The target is a DUF4286 domain-containing protein from Apibacter.

Target sequence: MIIYSESFHVEYLVEKEWMIWVKNTLIPEIYKVQKFTKVIFSKVISHTDESGCTYSLQYYTNSKKDLEDYYNNHSDKFARLLFDKFGTKILSFKTELELIESFEF

Starting minibinder: NPDEDAILAYGMAEISYHFKNLKRLVRQLGLSKERAREYSQKNNKHFLKFLKSQVRQGYPSVSEEKIDELIEKAVERVKRQQ

Here is the predicted structure of the unmutated complex.
Amino acid sequence: MIIYSESFHVEYLVEKEWMIWVKNTLIPEIYKVQKFTKVIFSKVISHTDESGCTYSLQYYTNSKKDLEDYYNNHSDKFARLLFDKFGTKILSFKTELELIESFEF
Amino acid sequence: NPDEDAILAYGMAEISYHFKNLKRLVRQLGLSKERAREYSQKNNKHFLKFLKSQVRQGYPSVSEEKIDELIEKAVERVKRQQ
Repeated sequence: MIIYSESFHVEYLVEKEWMIWVKNTLIPEIYKVQKFTKVIFSKVISHTDESGCTYSLQYYTNSKKDLEDYYNNHSDKFARLLFDKFGTKILSFKTELELIESFEF
Repeated sequence: NPDEDAILAYGMAEISYHFKNLKRLVRQLGLSKERAREYSQKNNKHFLKFLKSQVRQGYPSVSEEKIDELIEKAVERVKRQQ
């Protein structure tokens, strides 16, 4: 299982509008892609700066192949939608993680 | 110093991946050369601030000044490899 993590620098002025857009537009469209089994939406509470704060979307996928298909066939649309609506007020950074194991306590 | 070596290696890996993804993003957005430069500069600024914040949390005994130095070194090394 691969975790595709995307972090967003979100300027304070657009934070509320962006959060609404994530819930009402982005997540439903990501669901339609049918490459991800779970998405976790979180605020990074350990880091802020004077212009904004950081959020994380962690997309869970069953294989690197499904993630590669997402990159090749779908990700451009989402990057365009984000940029067209928010410009540089929302900036993203990417990471990939392999899930080795999860433990319940 | 093993902590400093770890920070440098982690920084280089993250920065290299970021530069690759940013170049791809700028291309797919179809920005003019000037707008692409401005976008990349703003994105890199906030990415590096975030990266330094993550390193500070992982290595609280390493000074902020040393972390800044190591991340700047990582940036320079990644640029030379391109």

All structures and outcomes here are model predictions, not experimental measurements.

## Round 1: N21S+Q28D+F50M+Q57E

Binder Phe50 rests against target Val44, His47, Thr54 and Phe93. Binder Gln28 and Gln57 hydrogen-bond to target Asp76 and Ser46 respectively, and Asn21 grazes target Lys94.

Predicted binding is reduced, and no reliable complex emerges. Asp28 may repel target Asp76, though any of the changes could contribute.

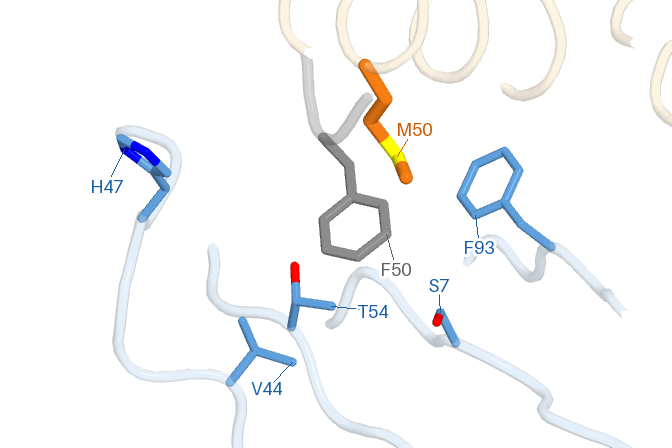
F50M near target Val44, His47, Thr54 and Phe93, with the old side chain gray, the new one orange and target residues blue. Throughout, dashed lines are the polar contacts of just the one model drawn; only those that persist from model to model count as bonds in the text.

## Round 2: L29E+N43F+K49N+S53L

Binder Leu29 lies against target Arg80 and Phe83, while binder Asn43 hydrogen-bonds to the backbone of target Ser92. The binder's Ser53 and, more faintly, Lys49 touch target His47.

The predicted loss is large, and the binder's placement is uncertain. Plausibly, glutamate suits the hydrophobic contact poorly and phenylalanine cannot replace the backbone bond.

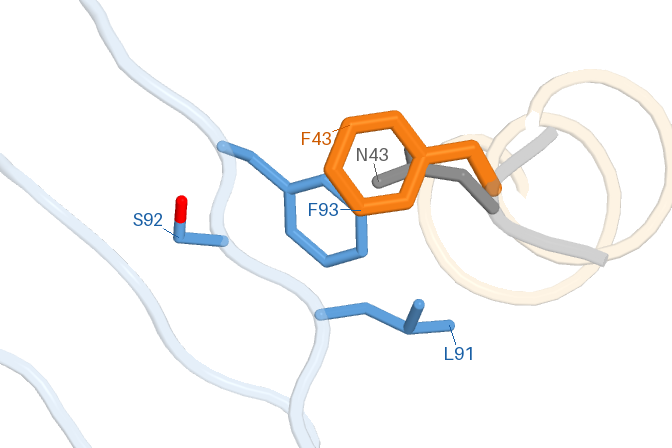
N43F beside target Leu91, Ser92 and Phe93.

## Round 3: K42Y+F47H+K49R+F50A

Binder Lys42 forms a salt bridge with target Glu11 and hydrogen-bonds to target Thr88. Binder Phe47 and Phe50 both meet target Phe93, while binder Lys49 is peripheral.

This set is expected to hurt. It yields no trustworthy structure, but removing a charge pair along with hydrophobic surface is a likely cause.

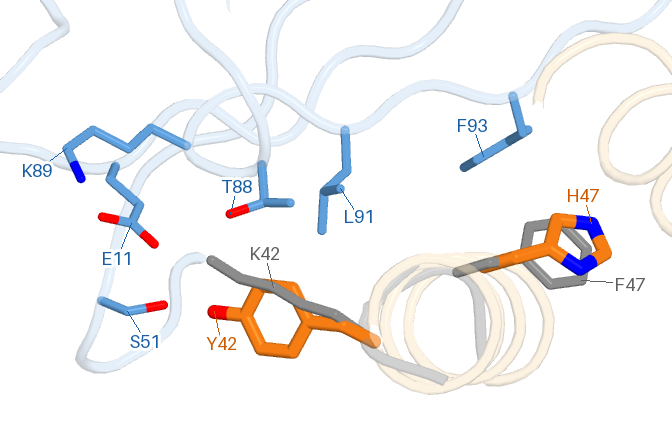
K42Y+F47H near target Glu11, Thr88, Leu91 and Phe93.

## Round 4: M12E

Met12, in the binder's first helix, has no stable target contact.

Predicted binding is essentially unchanged. Glu12 finds no partner either, which probably explains the tolerance. Binder Leu29 stops packing against target Arg80, at no evident cost.

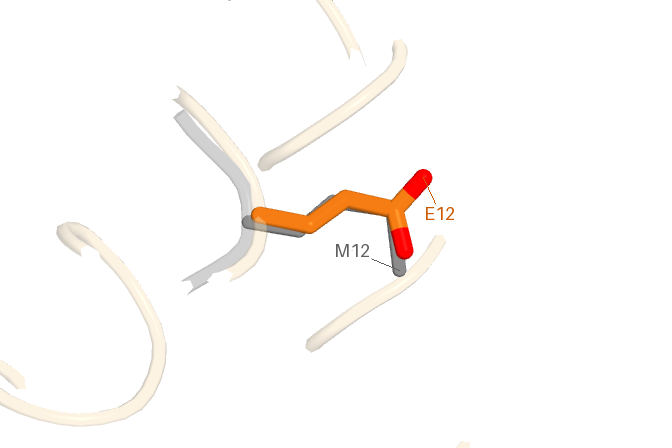
M12E, with no target residue close enough to draw.

## Round 5: L31I+R35E+F47Y+F50I

The binder's loop residue Leu31 contacts target Phe83, which binder Arg35 only brushes. Binder Phe47 and Phe50 share target Phe93.

There is no clear predicted gain or loss. In the binder, Ile31 and Tyr47 keep the old contacts, but Ile50 disengages. New hydrogen bonds may compensate, from binder Gln28 to target Ser75 and from binder Tyr39 to the target's Ser92 backbone.

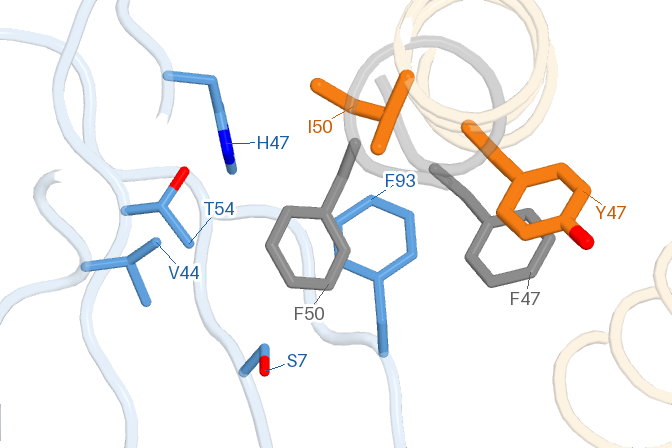
F50I+F47Y near target Val44, His47, Thr54 and Phe93.

## Round 6: L25A+L29V+Y39T+K49R

Binder Tyr39 covers target Phe83, Thr88 and Leu91, and binder Leu29 also reaches that phenylalanine. Binder Leu25 skims target Ala79, and binder Lys49 remains marginal.

The result is a predicted loss, without a dependable binding geometry. The smaller side chains may leave the patch around target Phe83 poorly covered.

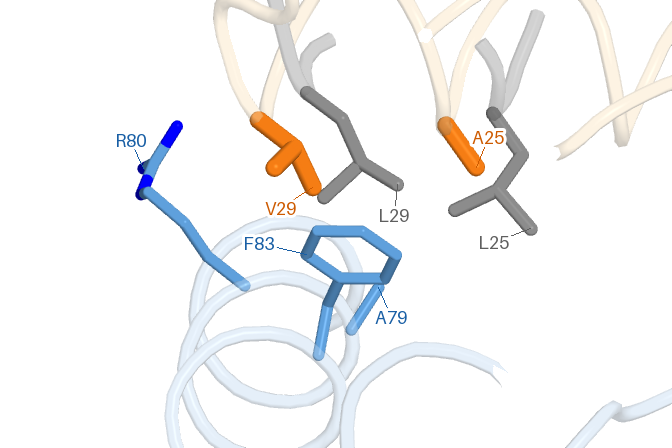
L29V+L25A beside target Ala79, Arg80 and Phe83.

## Round 7: Y17S+N43D+F47L+S53K

Binder Tyr17, Asn43 and Phe47 line the target strand from Leu91 onward, and binder Ser53 meets target His47.

Predicted binding falls sharply, and the new contacts cannot be assigned. Aspartate lacks asparagine's hydrogen-bond donor and might fail to pair with the target's Ser92 backbone, while losing aromatic rings could loosen the packing.

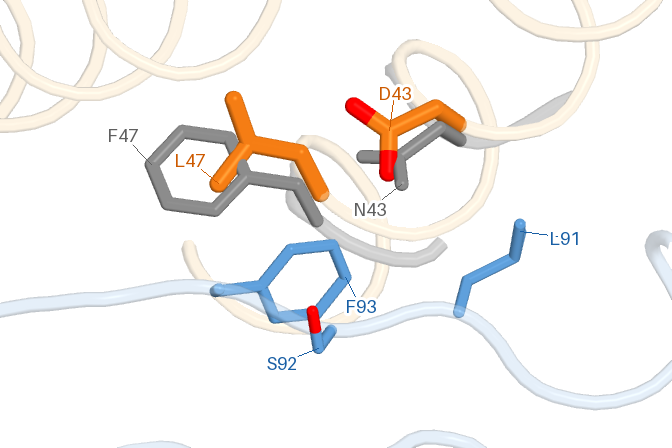
N43D+F47L beside target Leu91, Ser92 and Phe93.

## Round 8: Y17K

Binder Tyr17 lies over target Lys94 and Thr95 and hydrogen-bonds to target Glu96.

The change leaves predicted binding about the same. Lys17 makes no lasting contact, and binder Phe50 loses touch with target Phe93. The tyrosine apparently contributes less than its contacts suggest.

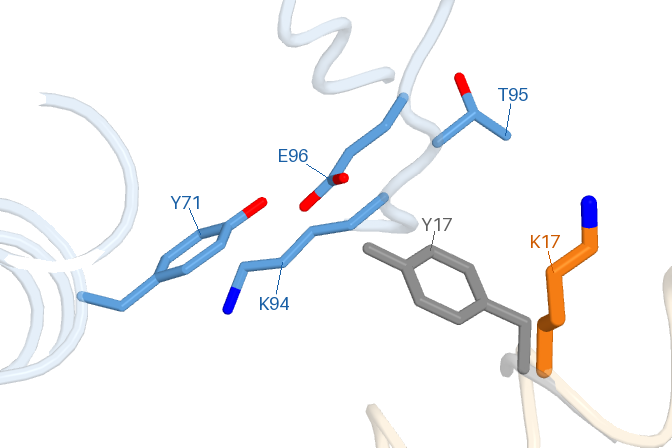
Y17K near target Tyr71, Lys94, Thr95 and Glu96.

## Round 9: E14R+R35Q+K42N+F47L

Binder Glu14 and Arg35 lightly touch target Thr95 and Phe83 respectively. Binder Lys42 pairs with target Glu11, and binder Phe47 with target Phe93.

Predicted binding drops, with no convincing docked arrangement. Short, neutral asparagine cannot keep the salt bridge, and leucine may fit less well than a ring, but their effects cannot be separated.

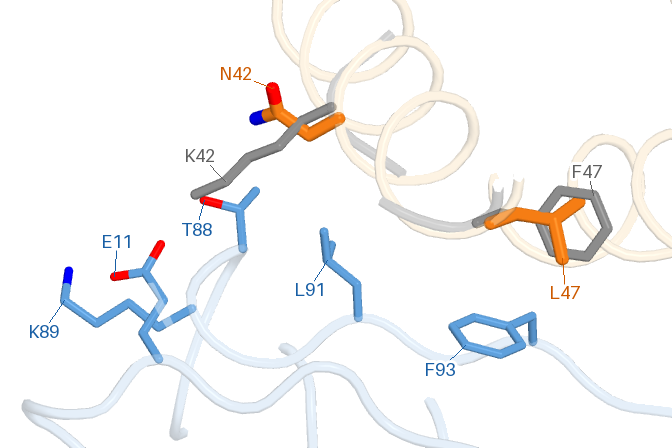
K42N+F47L near target Glu11, Thr88, Leu91 and Phe93.

## Round 10: Y17N+K49E+F50M+Q54R

Binder Tyr17 sits over target Lys94, and binder Phe50 spans target His47 and Phe93. Binder Lys49 and Gln54 skirt the target loop carrying Ser46, His47 and Asp49.

The predicted effect is about neutral, so the starting design remains the parent sequence. Binder Asn17 and Asn21 now hydrogen-bond to the target's Lys94 backbone, while binder Leu29 lets go of target Arg80. Met50 still reaches target His47 and Phe93, suggesting that methionine alone does not explain round 1.

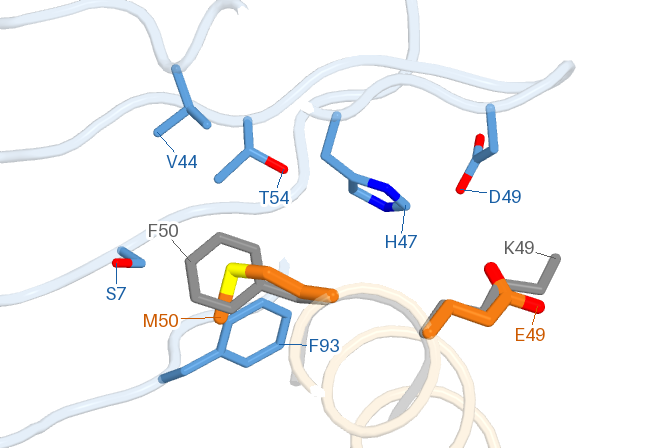
F50M+K49E near target His47, Asp49, Thr54 and Phe93.

## Round 11: L25E

Leu25, in the binder's first helix, makes only glancing contact with target Ala79.

The change is expected to help, and it enters the parent sequence. Glu25 forms a salt bridge with target Lys94, so the likely benefit is a charge pair where leucine did little. Binder Arg24, Gln28 and Leu29 also gain contacts with target Tyr71, Ser75 and Ala79 respectively.

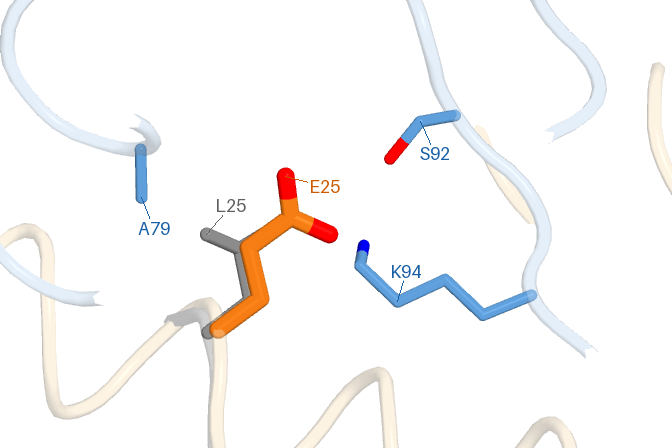
L25E near target Ala79, Ser92 and Lys94.

## Round 12: H18L+K42Q+H46S+K49L

In this parent sequence, Lys49 forms salt bridges with target Asp49 and Glu50, as binder Lys42 does with target Glu11. Binder His46 hydrogen-bonds to target His9 and Asp49, and binder His18 grazes target Phe93.

A large predicted loss follows, leaving no credible complex. Removing both positive charges and the His46 ring probably strips this acidic region of its partners.

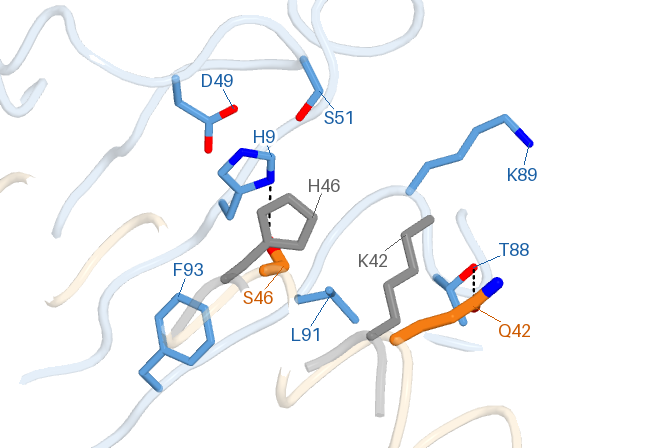
H46S+K42Q near target His9, Asp49, Thr88 and Leu91.

## Round 13: K42Q

Besides pairing with target Glu11, binder Lys42 touches target Leu91 and bonds to both the side chain and backbone of target Thr88.

Even alone, this change reduces predicted binding. Gln42 keeps the packing and the side-chain hydrogen bond, but loses the salt bridge and the backbone bond. That points to lysine's charged tip as the valuable part.

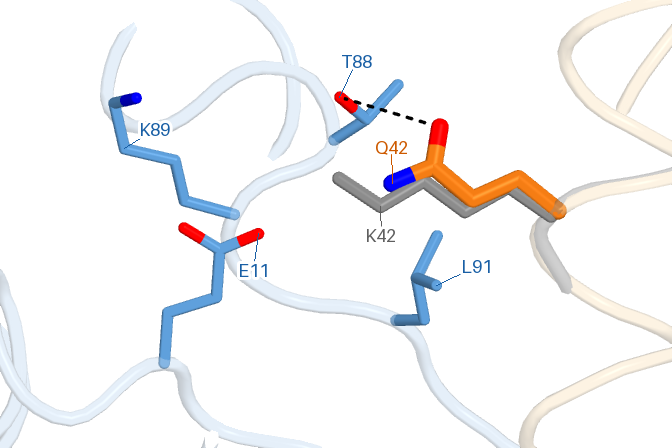
K42Q beside target Glu11, Thr88, Lys89 and Leu91.

## Round 14: Y17N+L29Y+K42Q+Q57L

Binder Leu29 nestles against target Ala79, Arg80 and Phe83. Binder Tyr17, Lys42 and Gln57 make polar contacts with target Glu96, Glu11 and Ser46 respectively.

Together the changes are expected to hurt. Asn17 bonds to the target strand, but Tyr29 loses target Arg80, Leu57 scarcely reaches target Ser46, and Gln42 merely rests on target Thr88. Given round 13, K42Q may be enough to explain the result.

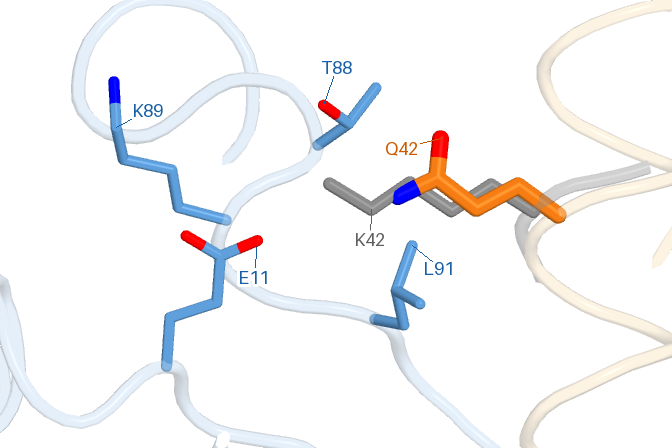
K42Q with target Glu11, Thr88, Lys89 and Leu91.

## Round 15: E25N+H46Y+F50R+Q54H

Binder Glu25 pairs with target Lys94, binder His46 and Phe50 both contact target Phe93, and binder Gln54 brushes target Ser46.

Predicted binding is reduced. Asn25 trades the salt bridge for hydrogen bonds, and binder Tyr46 and Arg50 bond to target Thr54 and His47. Binder positions 43, 46, 47 and 50 all lose target Phe93. The first helix picks up that ring, but apparently cannot make up for the lost packing and charge pair.

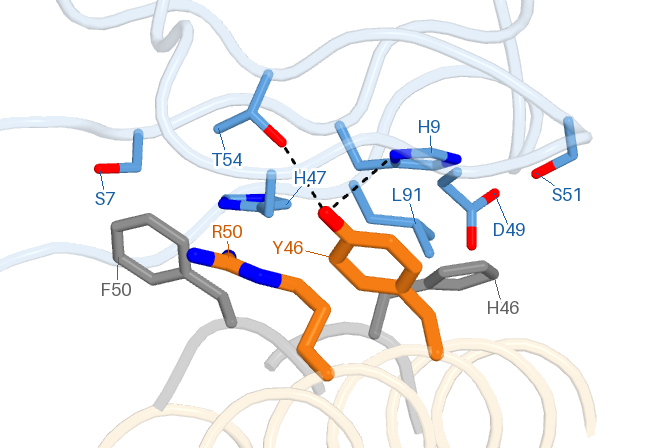
H46Y+F50R near target His9, His47, Asp49 and Thr54.

## Round 16: Y17N+V26T+S40A+Q57L

Binder Tyr17 contacts target Lys94 through Glu96, and binder Gln57 hydrogen-bonds to target Ser46. Binder Val26 and Ser40 have no persistent target partners.

Predicted binding is improved, and all four changes are kept. Binder Asn17 and Asn21 bond to the target's Lys94 backbone and Leu57 settles against target Ser46, although binder Arg24 leaves target Tyr71. These backbone bonds may help, but they also appear in rounds 10 and 14 without a predicted gain, so the contacts do not settle which change matters.

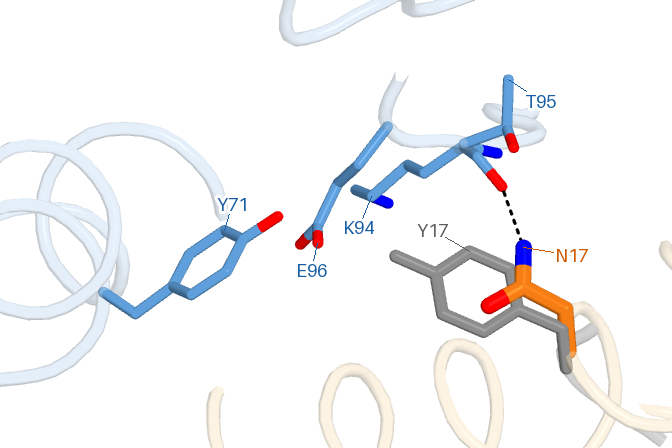
Y17N near target Tyr71, Lys94, Thr95 and Glu96.

## What the predictions favor

The best design is Y17N+L25E+V26T+S40A+Q57L, a large predicted gain over the start.

Final sequence: NPDEDAILAYGMAEISNHFKNLKRETRQLGLSKERAREYAQKNNKHFLKFLKSQVRLGYPSVSEEKIDELIEKAVERVKRQQ

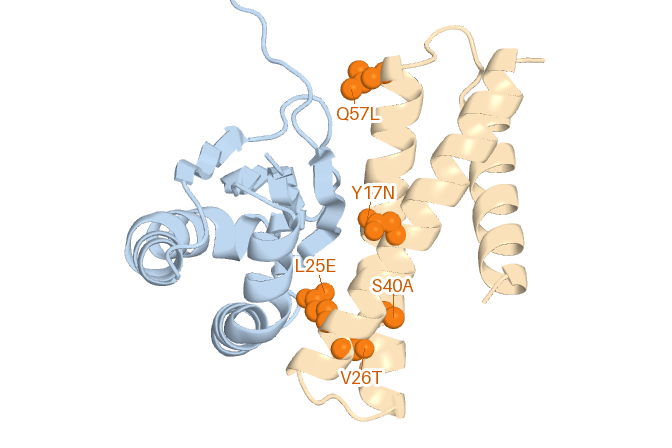
The final complex, with the target pale blue, the binder pale orange and side chains that differ from the start as orange spheres.

The predictions favor hydrophobic packing bordered by matched charges. Single changes give the firmest support to binder Lys42 facing target Glu11 and binder Glu25 facing target Lys94.

The remaining preferences rest mostly on combined changes. Target Phe83 appears to want substantial hydrophobic side chains at binder positions 29, 31 and 39. Around target Phe93, the predictions favor binder Asn43 for backbone hydrogen bonding, His46 for packing and polar contact, Phe or Tyr at 47, and a sizeable nonpolar residue at 50. Binder positions 12 and 17 are more forgiving.

Avoid neutralizing binder Lys42, and be wary of acids at 28, 29 or 43, a bulky ring at 43, smaller residues at 39, 46 or 47, and a tiny or charged side chain at 50.